Student: The target is a KTSC domain-containing protein from an unclassified Novosphingobium, and the site spans helices, strands and loops rich in aromatic residues. Its sequence is: MLILGSSAIHAVKYDARSLVLTIWFQHGARGYDYFGVPQWVYDGLINAPSKGTYFNAFIKNQYRVAG

The starting minibinder, 81 residues long, is: DEEEEEEEDDDAEESIRIAVAIFRENKRNIKRKFRKLLSSSSSLSAREARRILRKILRHMKKLFLNFKRRQLRKLLKKKKQ

Folding the sequences together gives this model.
């Protein structure tokens, strides 16, 4: 679990074996699992200047999700 | 799928401009990462690296185009009152 300094995203966890990205949003109580997320997508998120903007452009509505 | 984050959904044209900038920066960064891997790793051939990079760039373009289509649909929806 990696705590992010983002106004939109509180924390993330990434499992490279299963390709599952879990995101805890700043205003949400539960984590959301995104399935089939490649390593380069995760790497882009953690290095993005605006993690919320990156999420909206490259992750939101792009992968199957379960919360 | 369930919406997971509050959207600031007031300017699709600006959202596209921001996403273009992110797309360009992501492309530059992943190319740089692959150059570094080739220079520091003996286990990754140039042919295999090019194949992997091409696959990533194609996927990145697909994600960007999906986002752009969503923003364009928002714009068309606003014009259809």

How do they fit together?

Tutor: The binder's two helices lie against target Trp40, Tyr54 and Phe58, while its acidic N-terminal loop reaches target Phe25, Tyr34 and Lys60. The structures are computed, and every effect on binding is a judgment drawn from a predicted interface, with nothing measured.

Student: What does E4A/I22S do in the first trial?

Tutor: It underperforms the start in silico. Binder Glu4 originally rests on target Phe25 and Tyr34, hydrogen bonding to the latter, and Ile22 in the first helix meets target Thr53, Tyr54 and Phe58. The variant cannot be placed reliably. Smaller side chains probably give up useful packing, though either edit could be responsible.

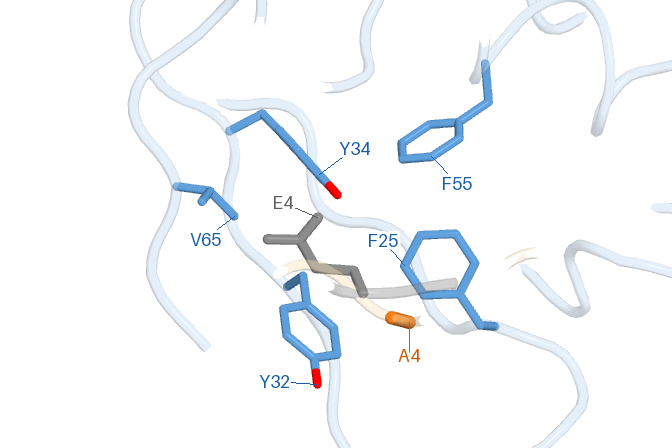
E4A near target Phe25 and Tyr34, with the old side chain gray, the new one orange and target residues blue. Throughout, dashed lines are the polar contacts of just the one model drawn; the text goes by what most predictions agree on, which may be fewer bonds.

Student: What about I30P/F64Y?

Tutor: This pair underperforms by a wide margin, with no dependable pose. In the start, binder Ile30 grazes target Trp40, and Phe64 in the second helix grazes target Phe58. Proline may disrupt the first helix, but its effect cannot be separated from the tyrosine's.

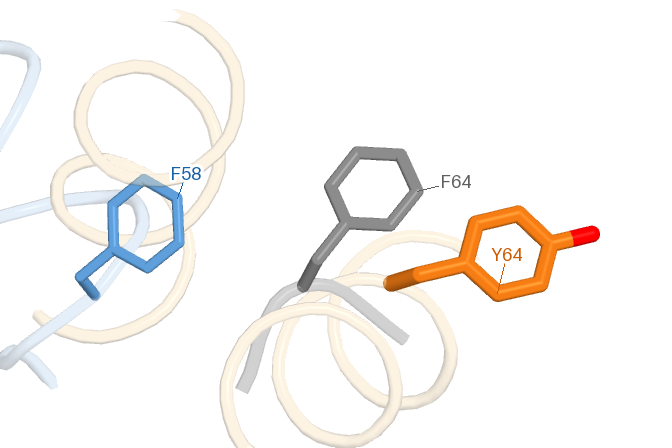
F64Y beside target Phe58, with the variant laid onto the earlier design's pose.

Student: And E7D/I30V?

Tutor: It comes out about level, so the start stays. The shorter Asp7 in the binder's loop loses the salt bridge to target Lys60, while Val30 brushes target Trp40 as isoleucine does. That bridge seems dispensable.

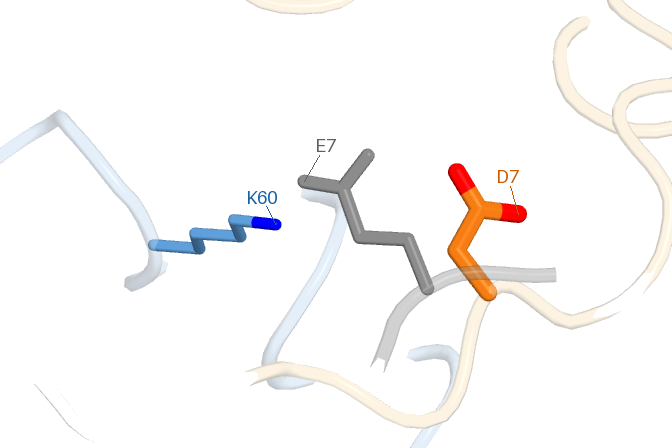
E7D beside target Lys60.

Student: How does E7D/N26L fare?

Tutor: It outperforms the start in silico, and both edits enter the running best. In the first helix, Asn26 only skims target Tyr54 and Phe58, whereas Leu26 nestles against both and Trp40. Binder Ile22 gains packing with target Pro49, and Ile30 with target Trp40, although binder His59 and Leu63 lose some contacts. Asp7 again lacks the salt bridge. Since E7D also appears in the level trial, the likely source of the gain is leucine, whose nonpolar side chain suits aromatic rings better than an amide does.

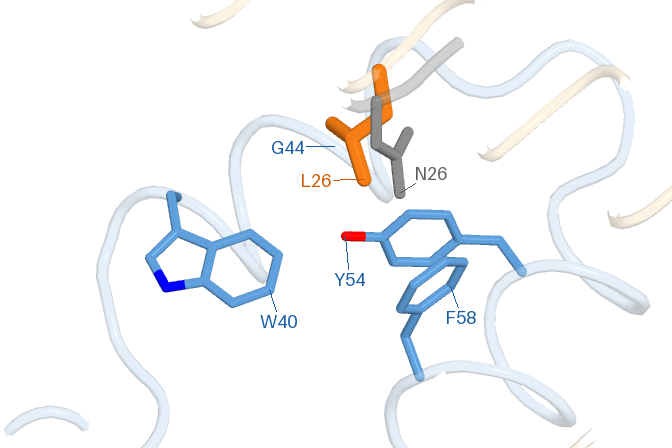
N26L among target Trp40, Tyr54 and Phe58.

Student: What happens with E5I?

Tutor: It roughly ties the running best and is not kept. Binder Glu5 has no stable partner at this stage, and Ile5 leans on target Phe25. A plausible new hydrophobic contact need not improve predicted binding.

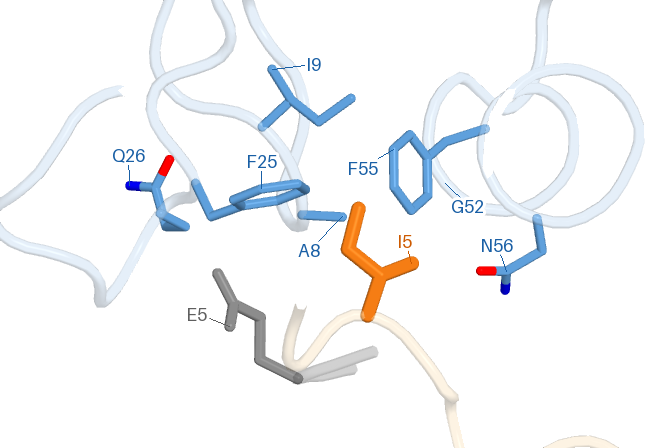
E5I near target Ala8, Phe25 and Phe55.

Student: And E4Y/I56V?

Tutor: The result is essentially unchanged, and neither edit stays. Binder Glu4 now only grazes target Asn56 and Lys60, while Tyr4 spreads across target Ala8, Phe25, Gly52, Phe55 and Asn56, with a backbone hydrogen bond to Lys60. Val56 in the second helix retains isoleucine's contact with target Trp40. The contacts don't explain why the extra packing earns nothing.

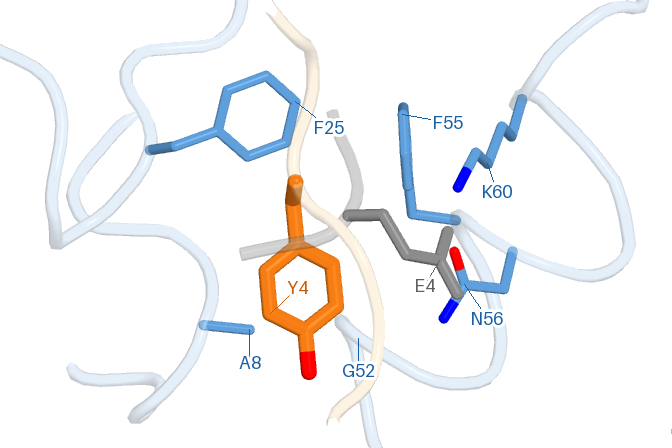
E4Y near target Phe25, Phe55, Asn56 and Lys60.

Student: What does F67Y do?

Tutor: In silico it outperforms the running best and takes its place. Phe67 in the binder's second helix lies on target Asn56 and Ala57. Tyr67 keeps both and adds target Thr53, while binder Asp1 gains a salt bridge to target Arg30. A ring tipped with a hydroxyl plausibly suits this partly polar surface.

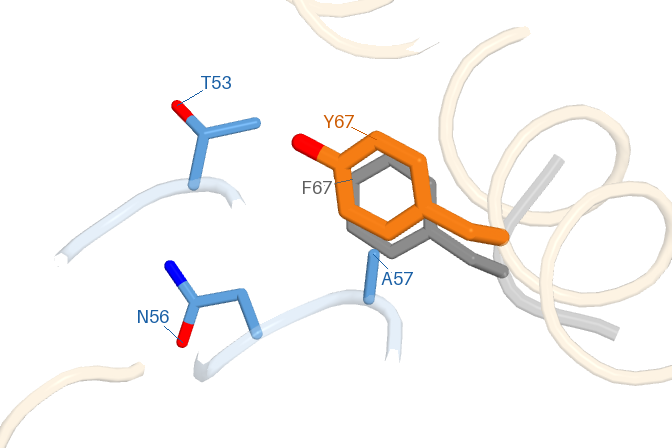
F67Y beside target Thr53, Asn56 and Ala57.

Student: And Y67W at the same position?

Tutor: That underperforms heavily, so tyrosine stays. Binder Trp67 still meets target Asn56 and Ala57 and even hydrogen bonds to the Asn56 backbone, but it loses target Thr53. The bridge from binder Asp1 also disappears, though other contacts form elsewhere. The bulkier ring may fit this surface poorly.

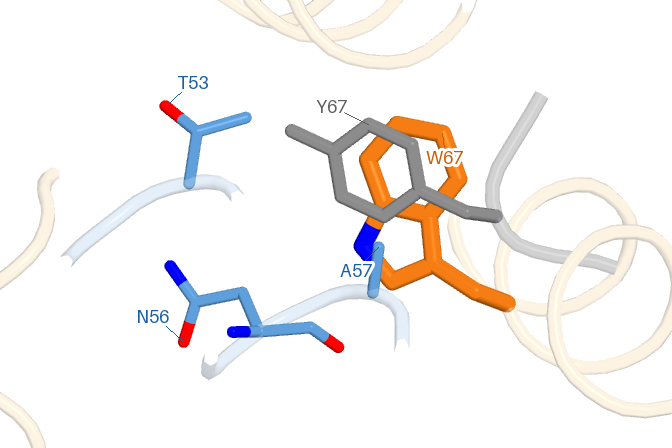
Y67W beside target Thr53, Asn56 and Ala57.

Student: How about E6G/H59R?

Tutor: The pair outperforms the running best in silico, and both edits carry forward. Binder Glu6 has packing and a salt bridge with target Lys60; Gly6 instead makes a backbone hydrogen bond to target Asn56. In the second helix, His59 hardly reaches target Trp40, whereas Arg59 lies against it. Glycine may let the loop settle differently, and arginine's flat, charged end suits an aromatic face, but the credit cannot be divided.

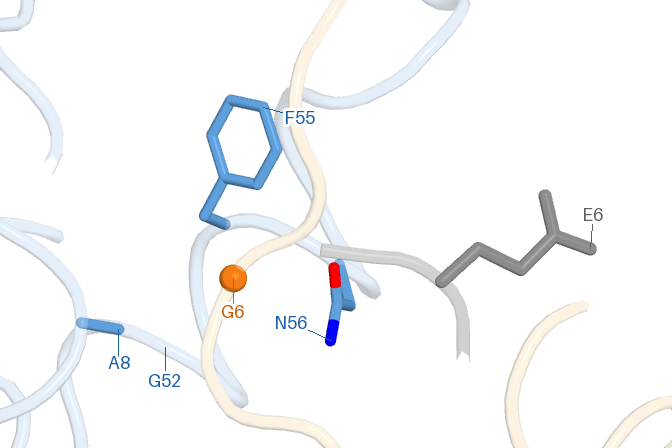
E6G near target Phe55 and Asn56, with the old binder laid onto the new pose.

Student: What comes of L26W?

Tutor: It underperforms sharply. Binder Leu26 touches target Trp40, Tyr54 and Phe58 together, but Trp26 keeps only Trp40. Binder Met60 and Phe64 pick up target Phe58 without rescuing the result. Taken with asparagine, this suggests that the position needs a nonpolar side chain of moderate size.

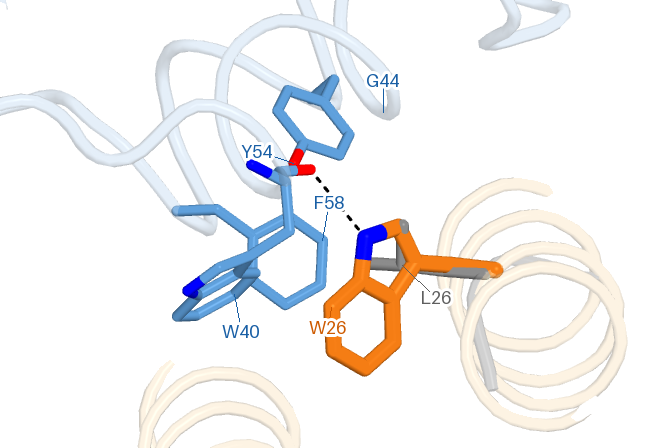
L26W among target Trp40, Tyr54 and Phe58.

Student: And E2Q/I30Q?

Tutor: This variant also greatly underperforms in silico, and its placement is uncertain. In the running best, binder Glu2 merely brushes target Tyr32, while Ile30 sits against target Trp40. A polar amide may spoil that hydrophobic contact, although removing the loop's charge could matter too.

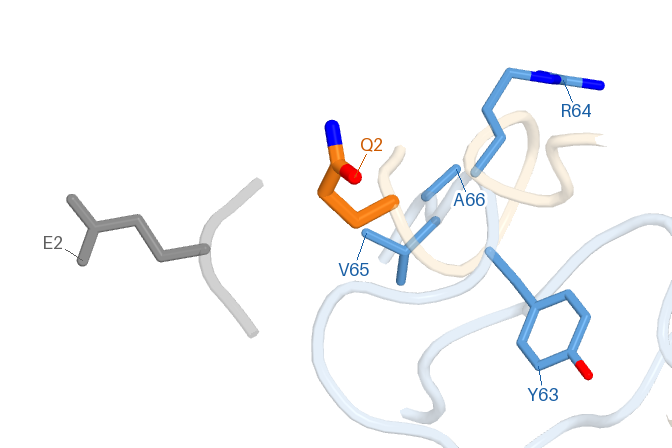
E2Q near target Tyr63, Arg64 and Val65, with the variant laid onto the earlier design's pose.

Student: What does E3Q change?

Tutor: Very little in the outcome, so the running best stands. Binder Glu3 hydrogen bonds to target Tyr34 and the Asn61 backbone, and touches Tyr34, Lys60 and Val65. Gln3 bonds to the same residues and trades Val65 for target Phe55. The negative charge appears unnecessary here.

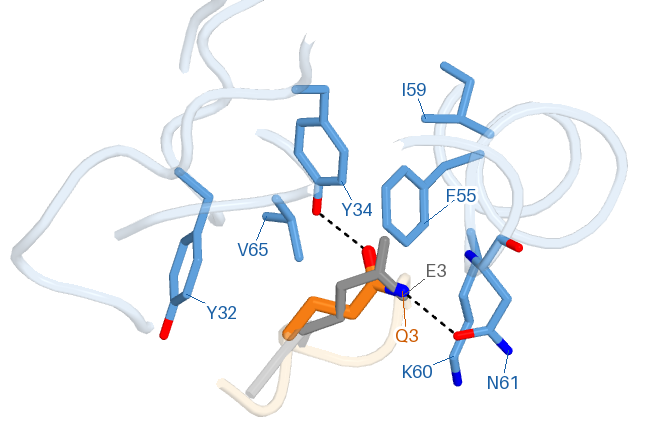
E3Q near target Tyr34, Phe55, Lys60 and Asn61.

Student: How does I18T/K74R do?

Tutor: It performs on a par with the running best and is set aside. In the binder's first helix, Thr18 meets target Thr53 as Ile18 does, perhaps because both are branched near the backbone. Neither lysine nor arginine at binder position 74 holds a lasting target contact.

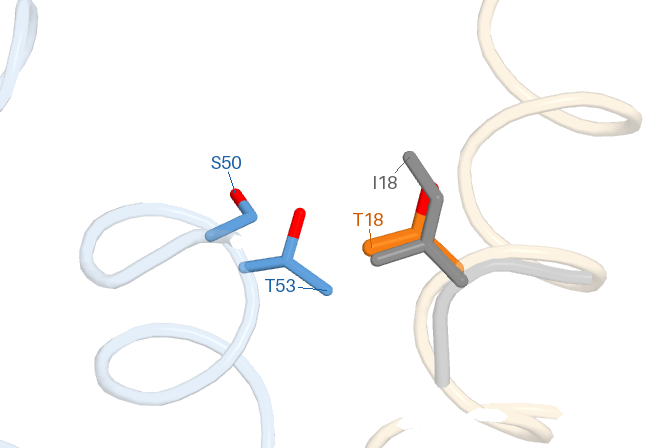
I18T beside target Ser50 and Thr53.

Student: And E8D/I18T?

Tutor: Another draw, with nothing adopted. Binder Thr18 again keeps target Thr53, and Asp8 lightly touches target Asn56 where Glu8 has no regular partner. Both positions seem to tolerate these swaps.

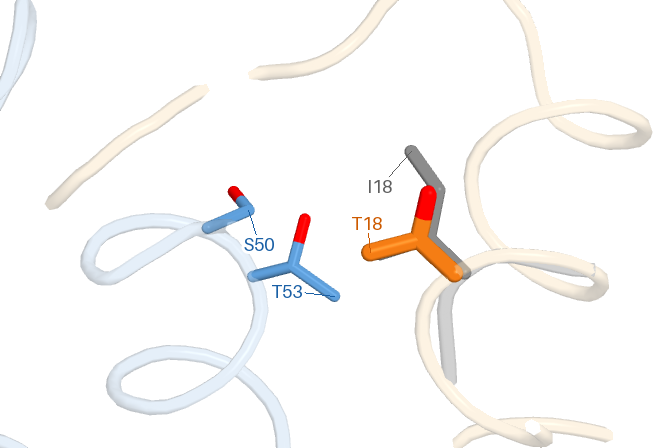
I18T with target Ser50 and Thr53.

Student: What about E4P/E5S?

Tutor: It about matches the running best, which stays. Binder Pro4 rests on target Phe25 and Tyr32, as Glu4 now does. Ser5 replaces Glu5's current packing and salt bridge at target Lys60 with a hydrogen bond. Binder Glu3 gains target Phe55, while Ile30 loses its packing with target Trp40. The loop seems able to reach the same partners through different chemistry.

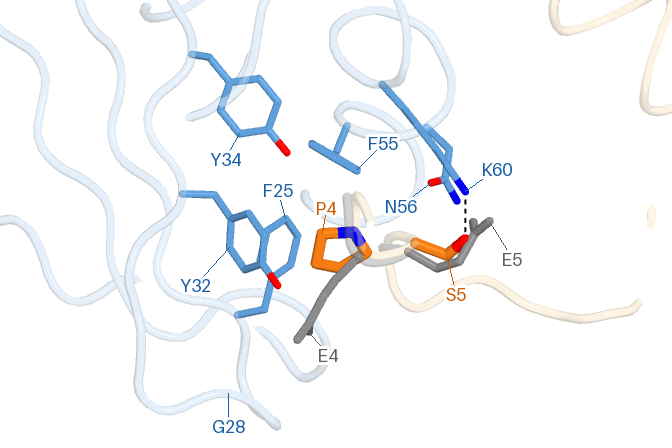
E4P/E5S near target Phe25, Tyr32 and Lys60.

Student: And E3Q/E8D?

Tutor: There is no appreciable difference in silico, and neither edit is kept. Binder Gln3 preserves hydrogen bonds to target Tyr34 and Asn61 but gives up packing with Lys60 and Val65, and binder Glu4 slips off target Tyr32. Binder position 8 has no stable contact either way. Those lost loop contacts apparently matter little.

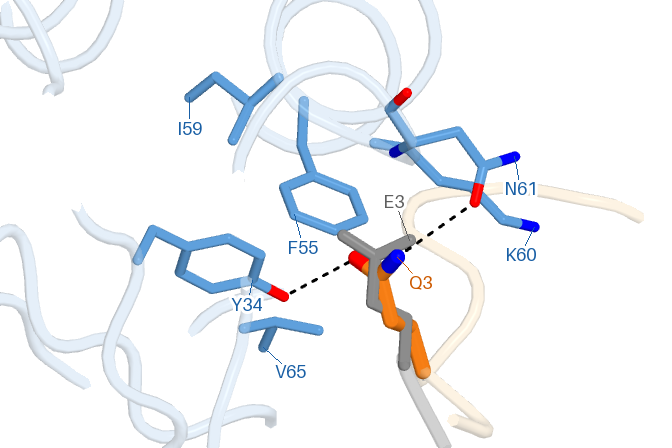
E3Q near target Tyr34, Lys60, Asn61 and Val65.

Student: Which design is best overall?

Tutor: The one carrying E6G/E7D/N26L/H59R/F67Y, which far outperforms the start in silico and has a confidently predicted interface. Its sequence is: DEEEEGDEDDDAEESIRIAVAIFRELKRNIKRKFRKLLSSSSSLSAREARRILRKILRRMKKLFLNYKRRQLRKLLKKKKQ

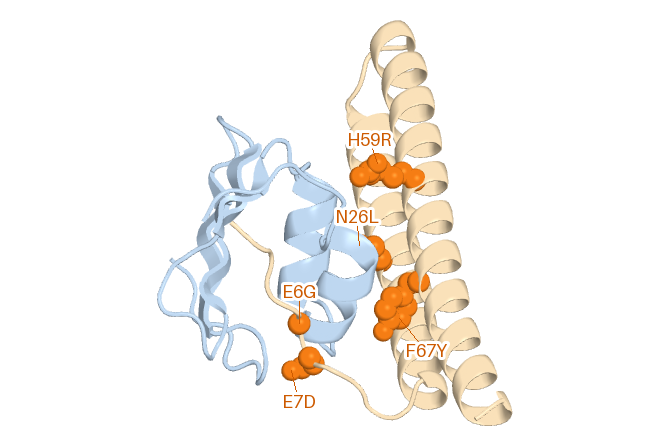
The whole final complex, with the target pale blue, the binder pale orange and side chains that differ from the start as orange spheres.

Student: So what does this target want from a binder?

Tutor: The predictions favor nonpolar helical side chains covering target Trp40, Tyr54 and Phe58. Binder Leu26 spans that patch, supported by Ile22, Ile30, Ile56, Met60 and Leu63. Binder Arg59 also lies on target Trp40, and Lys33 pairs with target Asp43. At binder position 67 they favor tyrosine, which reaches target Thr53 as well as Asn56 and Ala57.

In the binder's loop, they accept glutamate or glutamine at position 3 for hydrogen bonding to target Tyr34, and favor Gly6, at least together with Arg59. Extra hydrophobic packing in that loop brings no clear predicted gain. They argue against tryptophan at binder position 26 or 67 and, less certainly because those edits come in pairs, against proline or glutamine at 30 and shrinking positions 4 and 22 together.